Designing a minibinder against the helical face of HypA

An exposed phenylalanine is the landmark of this site, its ring projecting from a helix that also carries a cysteine, a methionine and acidic side chains. The target is HypA, a nickel metallochaperone for hydrogenase maturation, from a Chloroflexota bacterium. Every structure and binding effect described here is computed, not measured.

Target sequence: MHEVALAQGILDVVLDVAGGREPRTVRVRAGELQSVTQDSLQFCFEMVAQDTPAAATRLEVEIIPGDALLIDAIELDDGWHFRPDLVNDEVAT

Starting binder, 93 residues: SRRERLRRIKKRLMRYMFALLPYLRKYLRKRRSGGGEEEFLRELEENFSEEELERMIRELKELLPEMPPAERKVAEDFIELLELVRERARRRQ

This is the structural model for those sequences.
Amino acid sequence: MHEVALAQGILDVVLDVAGGREPRTVRVRAGELQSVTQDSLQFCFEMVAQDTPAAATRLEVEIIPGDALLIDAIELDDGWHFRPDLVNDEVAT
Amino acid sequence: SRRERLRRIKKRLMRYMFALLPYLRKYLRKRRSGGGEEEFLRELEENFSEEELERMIRELKELLPEMPPAERKVAEDFIELLELVRERARRRQ
């Protein structure tokens, strides 16, 4: 369920920024300790994003050291919007 | 064809995951403030019969060998959840 939780968190931020617009691309950096890949996170995102404006949104995922999950940018119809560090599924229990 | 078979597999996996998604979203939001797992499991027990759980588990397991790695990892997580719910339902009899 970890990837689903991360994908839901990303979707929540993306929808908030988009304000009803259809996001095209979301750039994400994921810490290697999150144990995700481009493909696994994209798949889970497609699942949680069905019936939302982000249903066709593509994730671009860069793996970085550590345990962070960062949204770097969201591409909308008017260009790129930059919002650092808005999705953080911290490793604290 | 192989392409058609994989498309059908993805569609079935999405259908099962979508059935669980409303309960999972509720739990994921509540987990951020702590707890909620017992309520989540109980809601699944109340909304899915033992027969439905067995069918979902069986069909997901039959699809695993043909899934791409990303989808397989997610499906395995769902199978584990469904098995836990089934075990809990059996113990209540």

The binder docks with helices 1 and 4. Its Lys10, Leu13, Met14, Met17, Glu71 and Val74 surround target Phe43, while its Leu24, Phe78 and Leu81 meet target Met1. Each trial makes one edit to the best design so far, which I call the template.

1. Arg31Trp, in helix 1, makes the modelled interaction weaker. The binder's arginine only grazes target Ala5, and tryptophan finds no lasting partner. Elsewhere, binder Met17 leaves target Phe43, and binder Asp77 loses its hydrogen bond to the Met1 backbone. A bulky ring at this edge may disturb the docking without adding anything, so Arg31 stays.

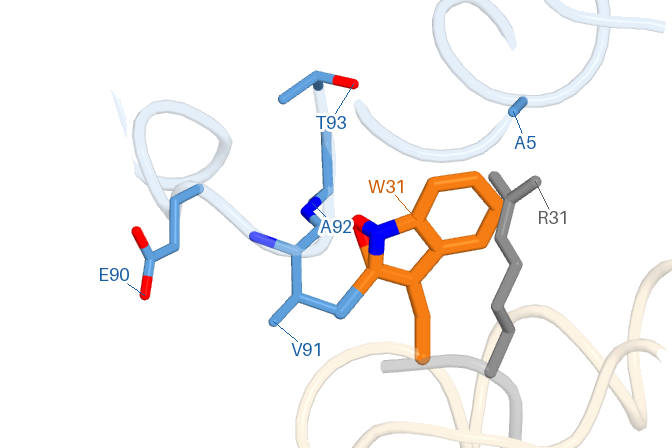
Arg31Trp near target Ala5 and Glu90 to Thr93, with the old side chain gray, the new one orange and target residues blue, as in all close-ups. These views use one predicted model apiece and draw its polar contacts as dashes; the text goes by what most predictions agree on, which may be fewer bonds.

2. With Val74Ala, in helix 4, the modelled interface deteriorates sharply. Valine rests against target Phe43 and Cys44, whereas the alanine variant cannot be placed reliably on the target. Removing two methyl groups probably leaves a gap in the hydrophobic middle of the interface.

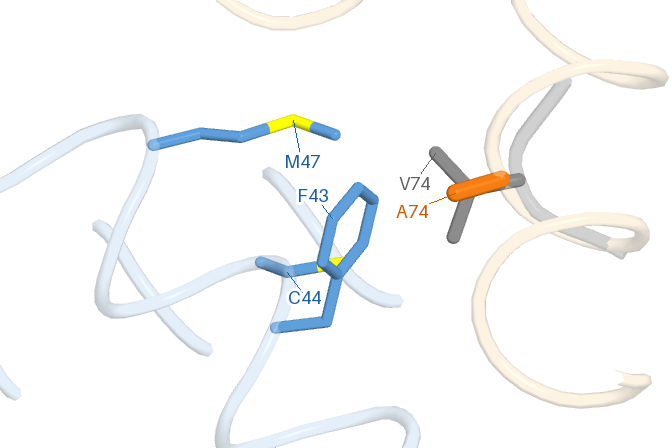
Val74Ala with target Phe43, Cys44 and Met47.

3. Leu81Met, further along helix 4, leaves the modelled interaction essentially unchanged. Both side chains lie against target Met1, and binder Leu28 picks up target Val4 in the variant. One flexible hydrophobic residue seems able to stand in for the other, but with no clear gain the template keeps leucine.

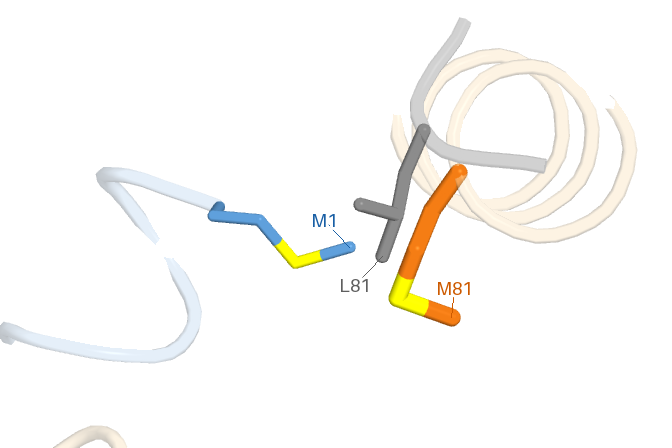
Leu81Met beside target Met1.

4. For Leu81Asn, the predicted effect is negative. Asparagine still touches target Met1, and the same Leu28 contact with target Val4 appears, so the partners alone do not separate this from the previous trial. Chemistry is the likely difference: a polar amide makes a poorer cover for a methionine than either hydrophobic side chain does.

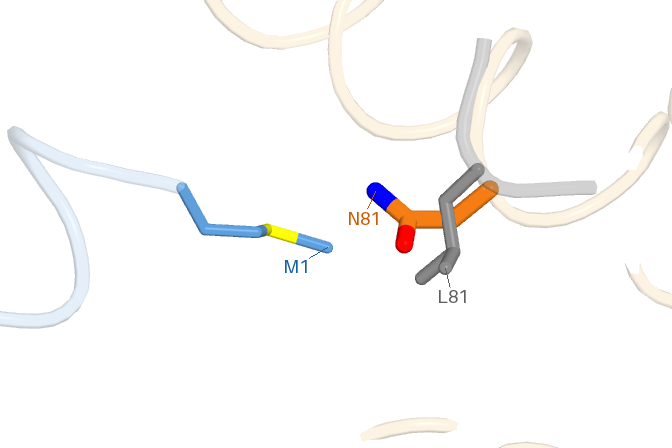
Leu81Asn beside target Met1.

5. Val74Arg makes the modelled interaction much weaker. The valine's packing against target Phe43 and Cys44 gives way to a complex with no dependable arrangement. Although target Glu3 is nearby, a long, charged side chain presumably cannot fit this nonpolar spot. Together with the alanine result, this suggests that both size and hydrophobicity matter.

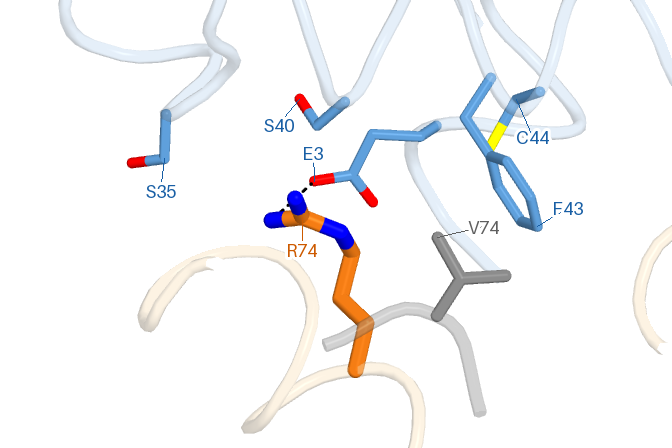
Val74Arg among target Glu3, Ser35, Ser40, Phe43 and Cys44.

6. Glu71Asp, in helix 4, has a strongly negative predicted effect. Glutamate leans on target Phe43, and with aspartate the docking becomes uncertain. The charge is the same, so length may be the issue. Glutamate can lay its methylene groups against the ring, while aspartate holds its carboxylate closer in and is also a poorer helix former.

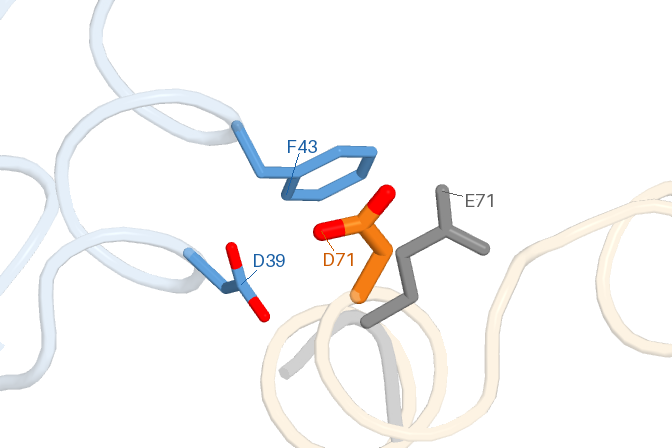
Glu71Asp with target Asp39 and Phe43.

7. Asp77Gln, also in helix 4, is about neutral for the modelled interface. Aspartate hydrogen-bonds to the backbone of target Met1 but sits near the like charge of Glu3. Glutamine hydrogen-bonds to the Met1 and His2 backbone and to Glu3, and packs against Met1 too. The contacts look more favorable and do not explain the flat result. Asp77 is retained.

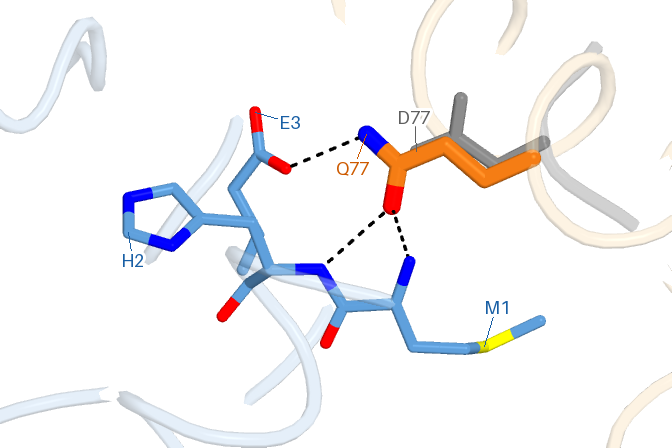
Asp77Gln with target Met1, His2 and Glu3.

8. With Val74Ile, the modelled interaction gets stronger. Isoleucine keeps the valine's contacts with target Phe43 and Cys44 and also reaches Glu3. Its extra carbon plausibly fills spare room while preserving the branched, hydrophobic character that alanine and arginine lack. This variant becomes the template.

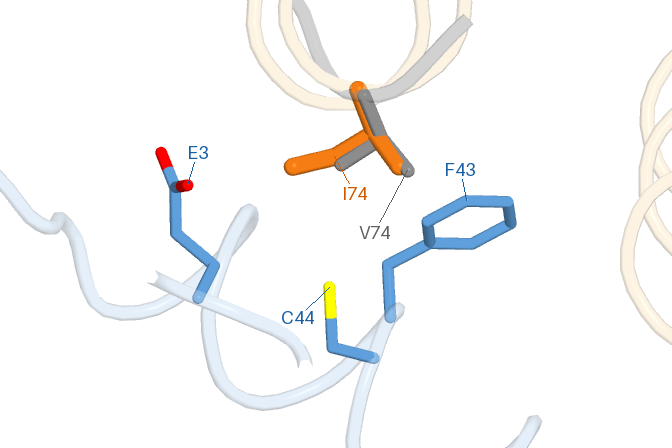
Val74Ile with target Glu3, Phe43 and Cys44.

9. Phe78Asn, in helix 4, causes the modelled interface to deteriorate badly. In the current template, the ring spans target Met1, Val4 and Met47, while asparagine holds no persistent contact. Binder Ile74 trades target Glu3 for Ser40, binder Met14 leaves Glu46, and binder Arg25 loses its hydrogen bond to Gln8. Such scattered changes suggest that the ring helps seat both binder helices.

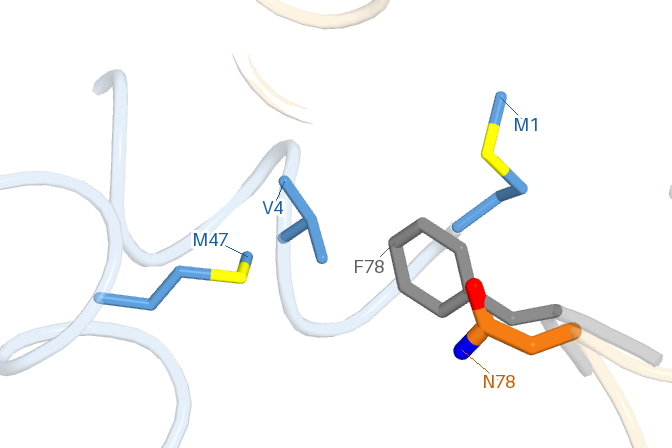
Phe78Asn with target Met1, Val4 and Met47.

10. The predicted effect of Ala70Glu, in helix 4, is large and negative. Alanine fits against target Asp39 and Ser40, but the glutamate variant has no convincing binding mode. Crowding and repulsion from Asp39 are both plausible, and this single edit cannot tell them apart.

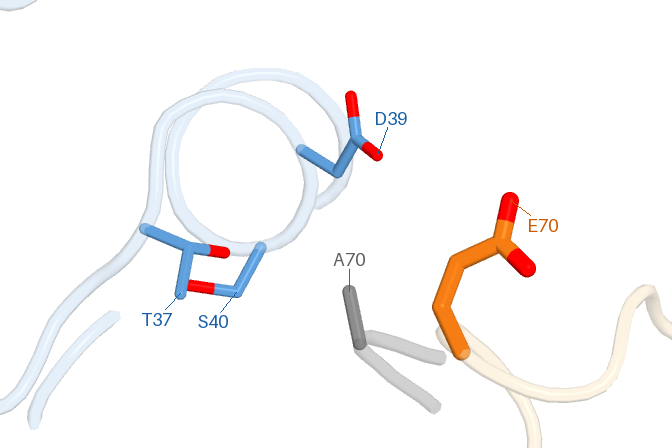
Ala70Glu facing target Thr37, Asp39 and Ser40.

11. Met14Asp, in helix 1, leaves the modelled interaction far weaker. Methionine lies across target Phe43, Glu46 and Met47, and with aspartate no trustworthy complex emerges. The edit probably costs twice, removing hydrophobic cover and putting a negative charge beside Glu46.

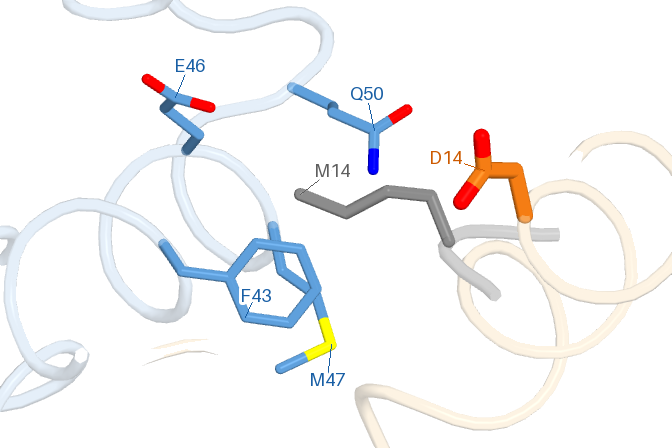
Met14Asp, laid onto the template's pose, with target Phe43, Glu46, Met47 and Gln50.

12. With Met14Leu, the modelled interface deteriorates, though less severely than with aspartate. Leucine keeps target Phe43 and Met47 but misses Glu46, and binder Asp77 loses its hydrogen bond to the Met1 backbone. Hydrophobicity appears to be only part of the requirement, with methionine's longer, unbranched chain following this surface better. Met14 stays.

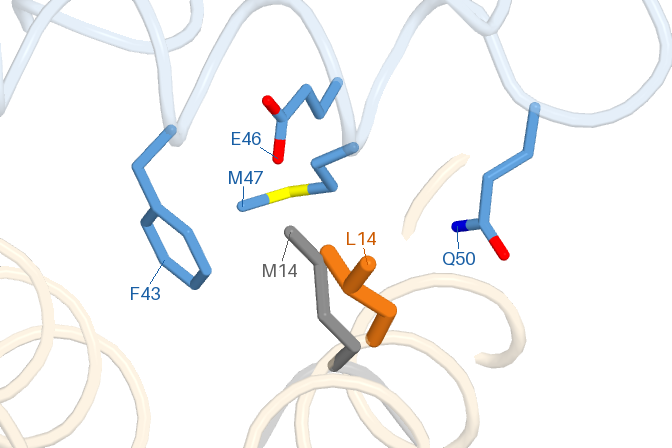
Met14Leu with target Phe43, Glu46, Met47 and Gln50.

13. Leu13Met, next door in helix 1, has no appreciable predicted effect. Either residue packs against target Phe43. This position seems less particular about shape than its neighbor, at least between these two side chains, and the template keeps Leu13.

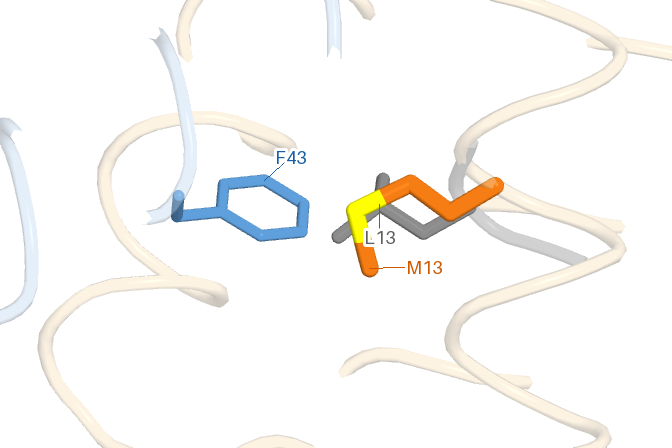
Leu13Met beside target Phe43.

14. Glu71Val makes the modelled interaction weaker. Valine touches target Phe43 just as glutamate does, but binder Leu81 loses target Met1, hinting at a shift of helix 4. Both replacements tried here are shorter than glutamate and less suited to a helix. Valine may do less harm than aspartate because it still offers the ring a nonpolar surface.

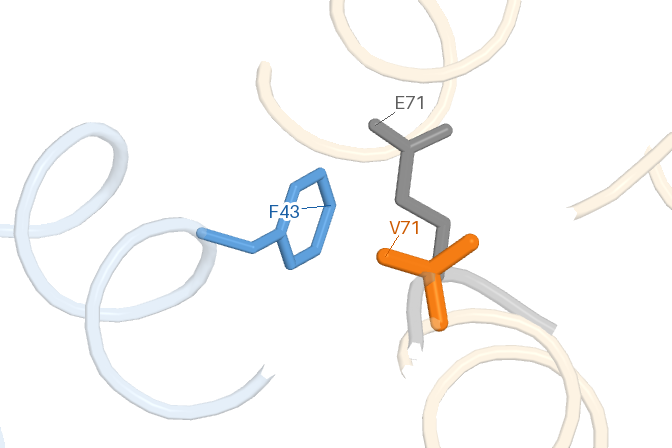
Glu71Val beside target Phe43.

15. After Arg32Lys, in helix 1, the modelled interface is about as good as before. Arginine forms a salt bridge with target Glu90, whereas lysine settles on no partner. That bridge, to a loop near the end of the target chain, evidently contributes little, perhaps because it is exposed to water. The edit is not carried forward.

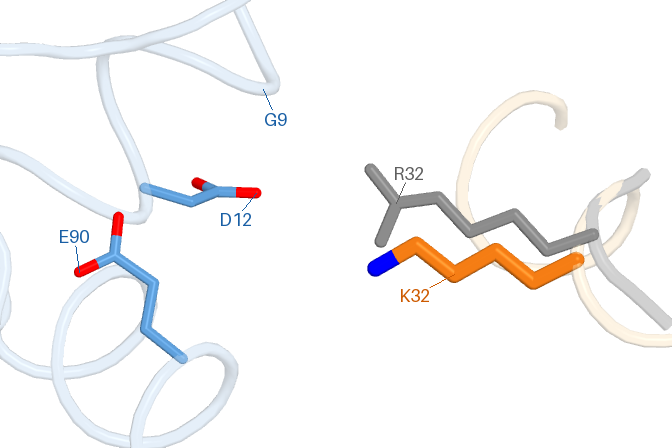
Arg32Lys with target Gly9, Asp12 and Glu90.

16. For Phe18Arg, in helix 1, the predicted effect is positive. In the template, phenylalanine lies against target Gln50. Arginine preserves that contact and adds a salt bridge to Asp51. Binder Met14 also gains packing and a backbone hydrogen bond with Gln50, and binder Leu28 reaches target Val4. This polar, acidic loop appears to suit a long cationic side chain better than a ring. Arg18 joins Ile74 in the template.

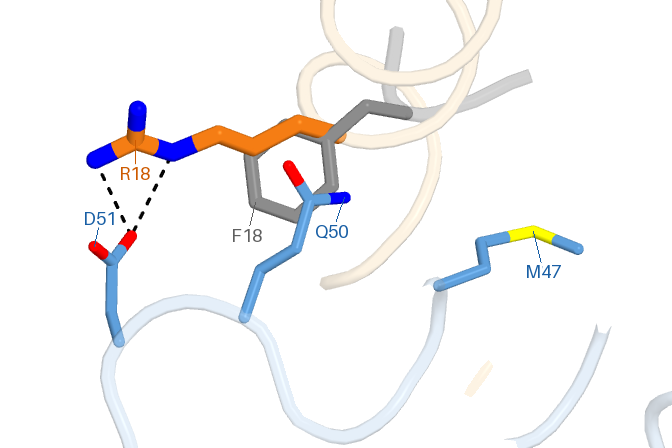
Phe18Arg with target Met47, Gln50 and Asp51.

17. With Leu24Phe, in helix 1, the modelled interface improves. Leucine only skims target Met1 and Val4, while phenylalanine packs against both and against Ala5. Binder Arg18 gains packing and a hydrogen bond to the backbone at target Met47, and Ile74 adds Ser40, although the recent Met14 contacts with Gln50 and the Leu28 contact with Val4 disappear. The larger ring probably fills space that leucine leaves open, and the edit is kept.

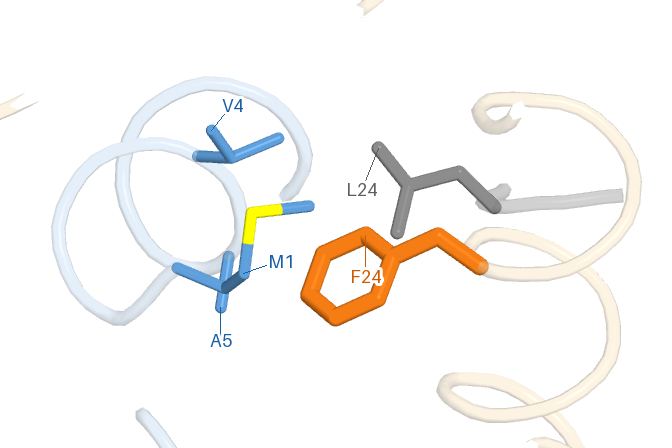
Leu24Phe with target Met1, Val4 and Ala5.

The best design overall combines Val74Ile, Phe18Arg and Leu24Phe. Its predicted binding is far better than that of the starting design, and its modelled interface is well defined.

Final binder: SRRERLRRIKKRLMRYMRALLPYFRKYLRKRRSGGGEEEFLRELEENFSEEELERMIRELKELLPEMPPAERKIAEDFIELLELVRERARRRQ

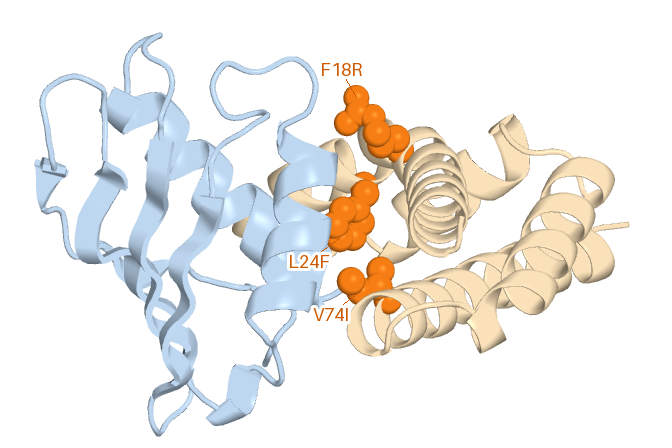
The final complex, with the target pale blue, the binder pale orange and the side chains that differ from the start as orange spheres.

What does this target want from a binder? Around target Phe43, Cys44 and Met47, the predictions favor closely fitted nonpolar surface: isoleucine at binder position 74, methionine at 14, leucine or methionine at 13, and the full length of glutamate at 71. Next to target Asp39 and Ser40, they favor the small Ala70 over glutamate.

At target Met1, Val4 and Ala5, the predictions favor phenylalanine at binder position 24, with leucine or methionine at 81 covering Met1. Phe78 is also worth keeping given the cost of replacing it with asparagine, even though it is not among the final model's steady contacts.

Around the rim, they favor arginine at binder position 18, facing target Gln50 and Asp51. The final model also pairs binder Lys10 with Glu46, Lys73 with Glu3, Arg25 with Gln8 and Arg31 with Asp89, though no trial isolates the worth of those pairs. Extra polar contacts do not always pay, as the neutral edits at 32 and 77 show.

The things to avoid, by these predictions, are shrinking or charging position 74, shortening 71, placing a carboxylate at 14 or 70, swapping the hydrophobic residue at 78 or 81 for a small polar one, and adding a bulky ring at 31, where it has nothing to rest on.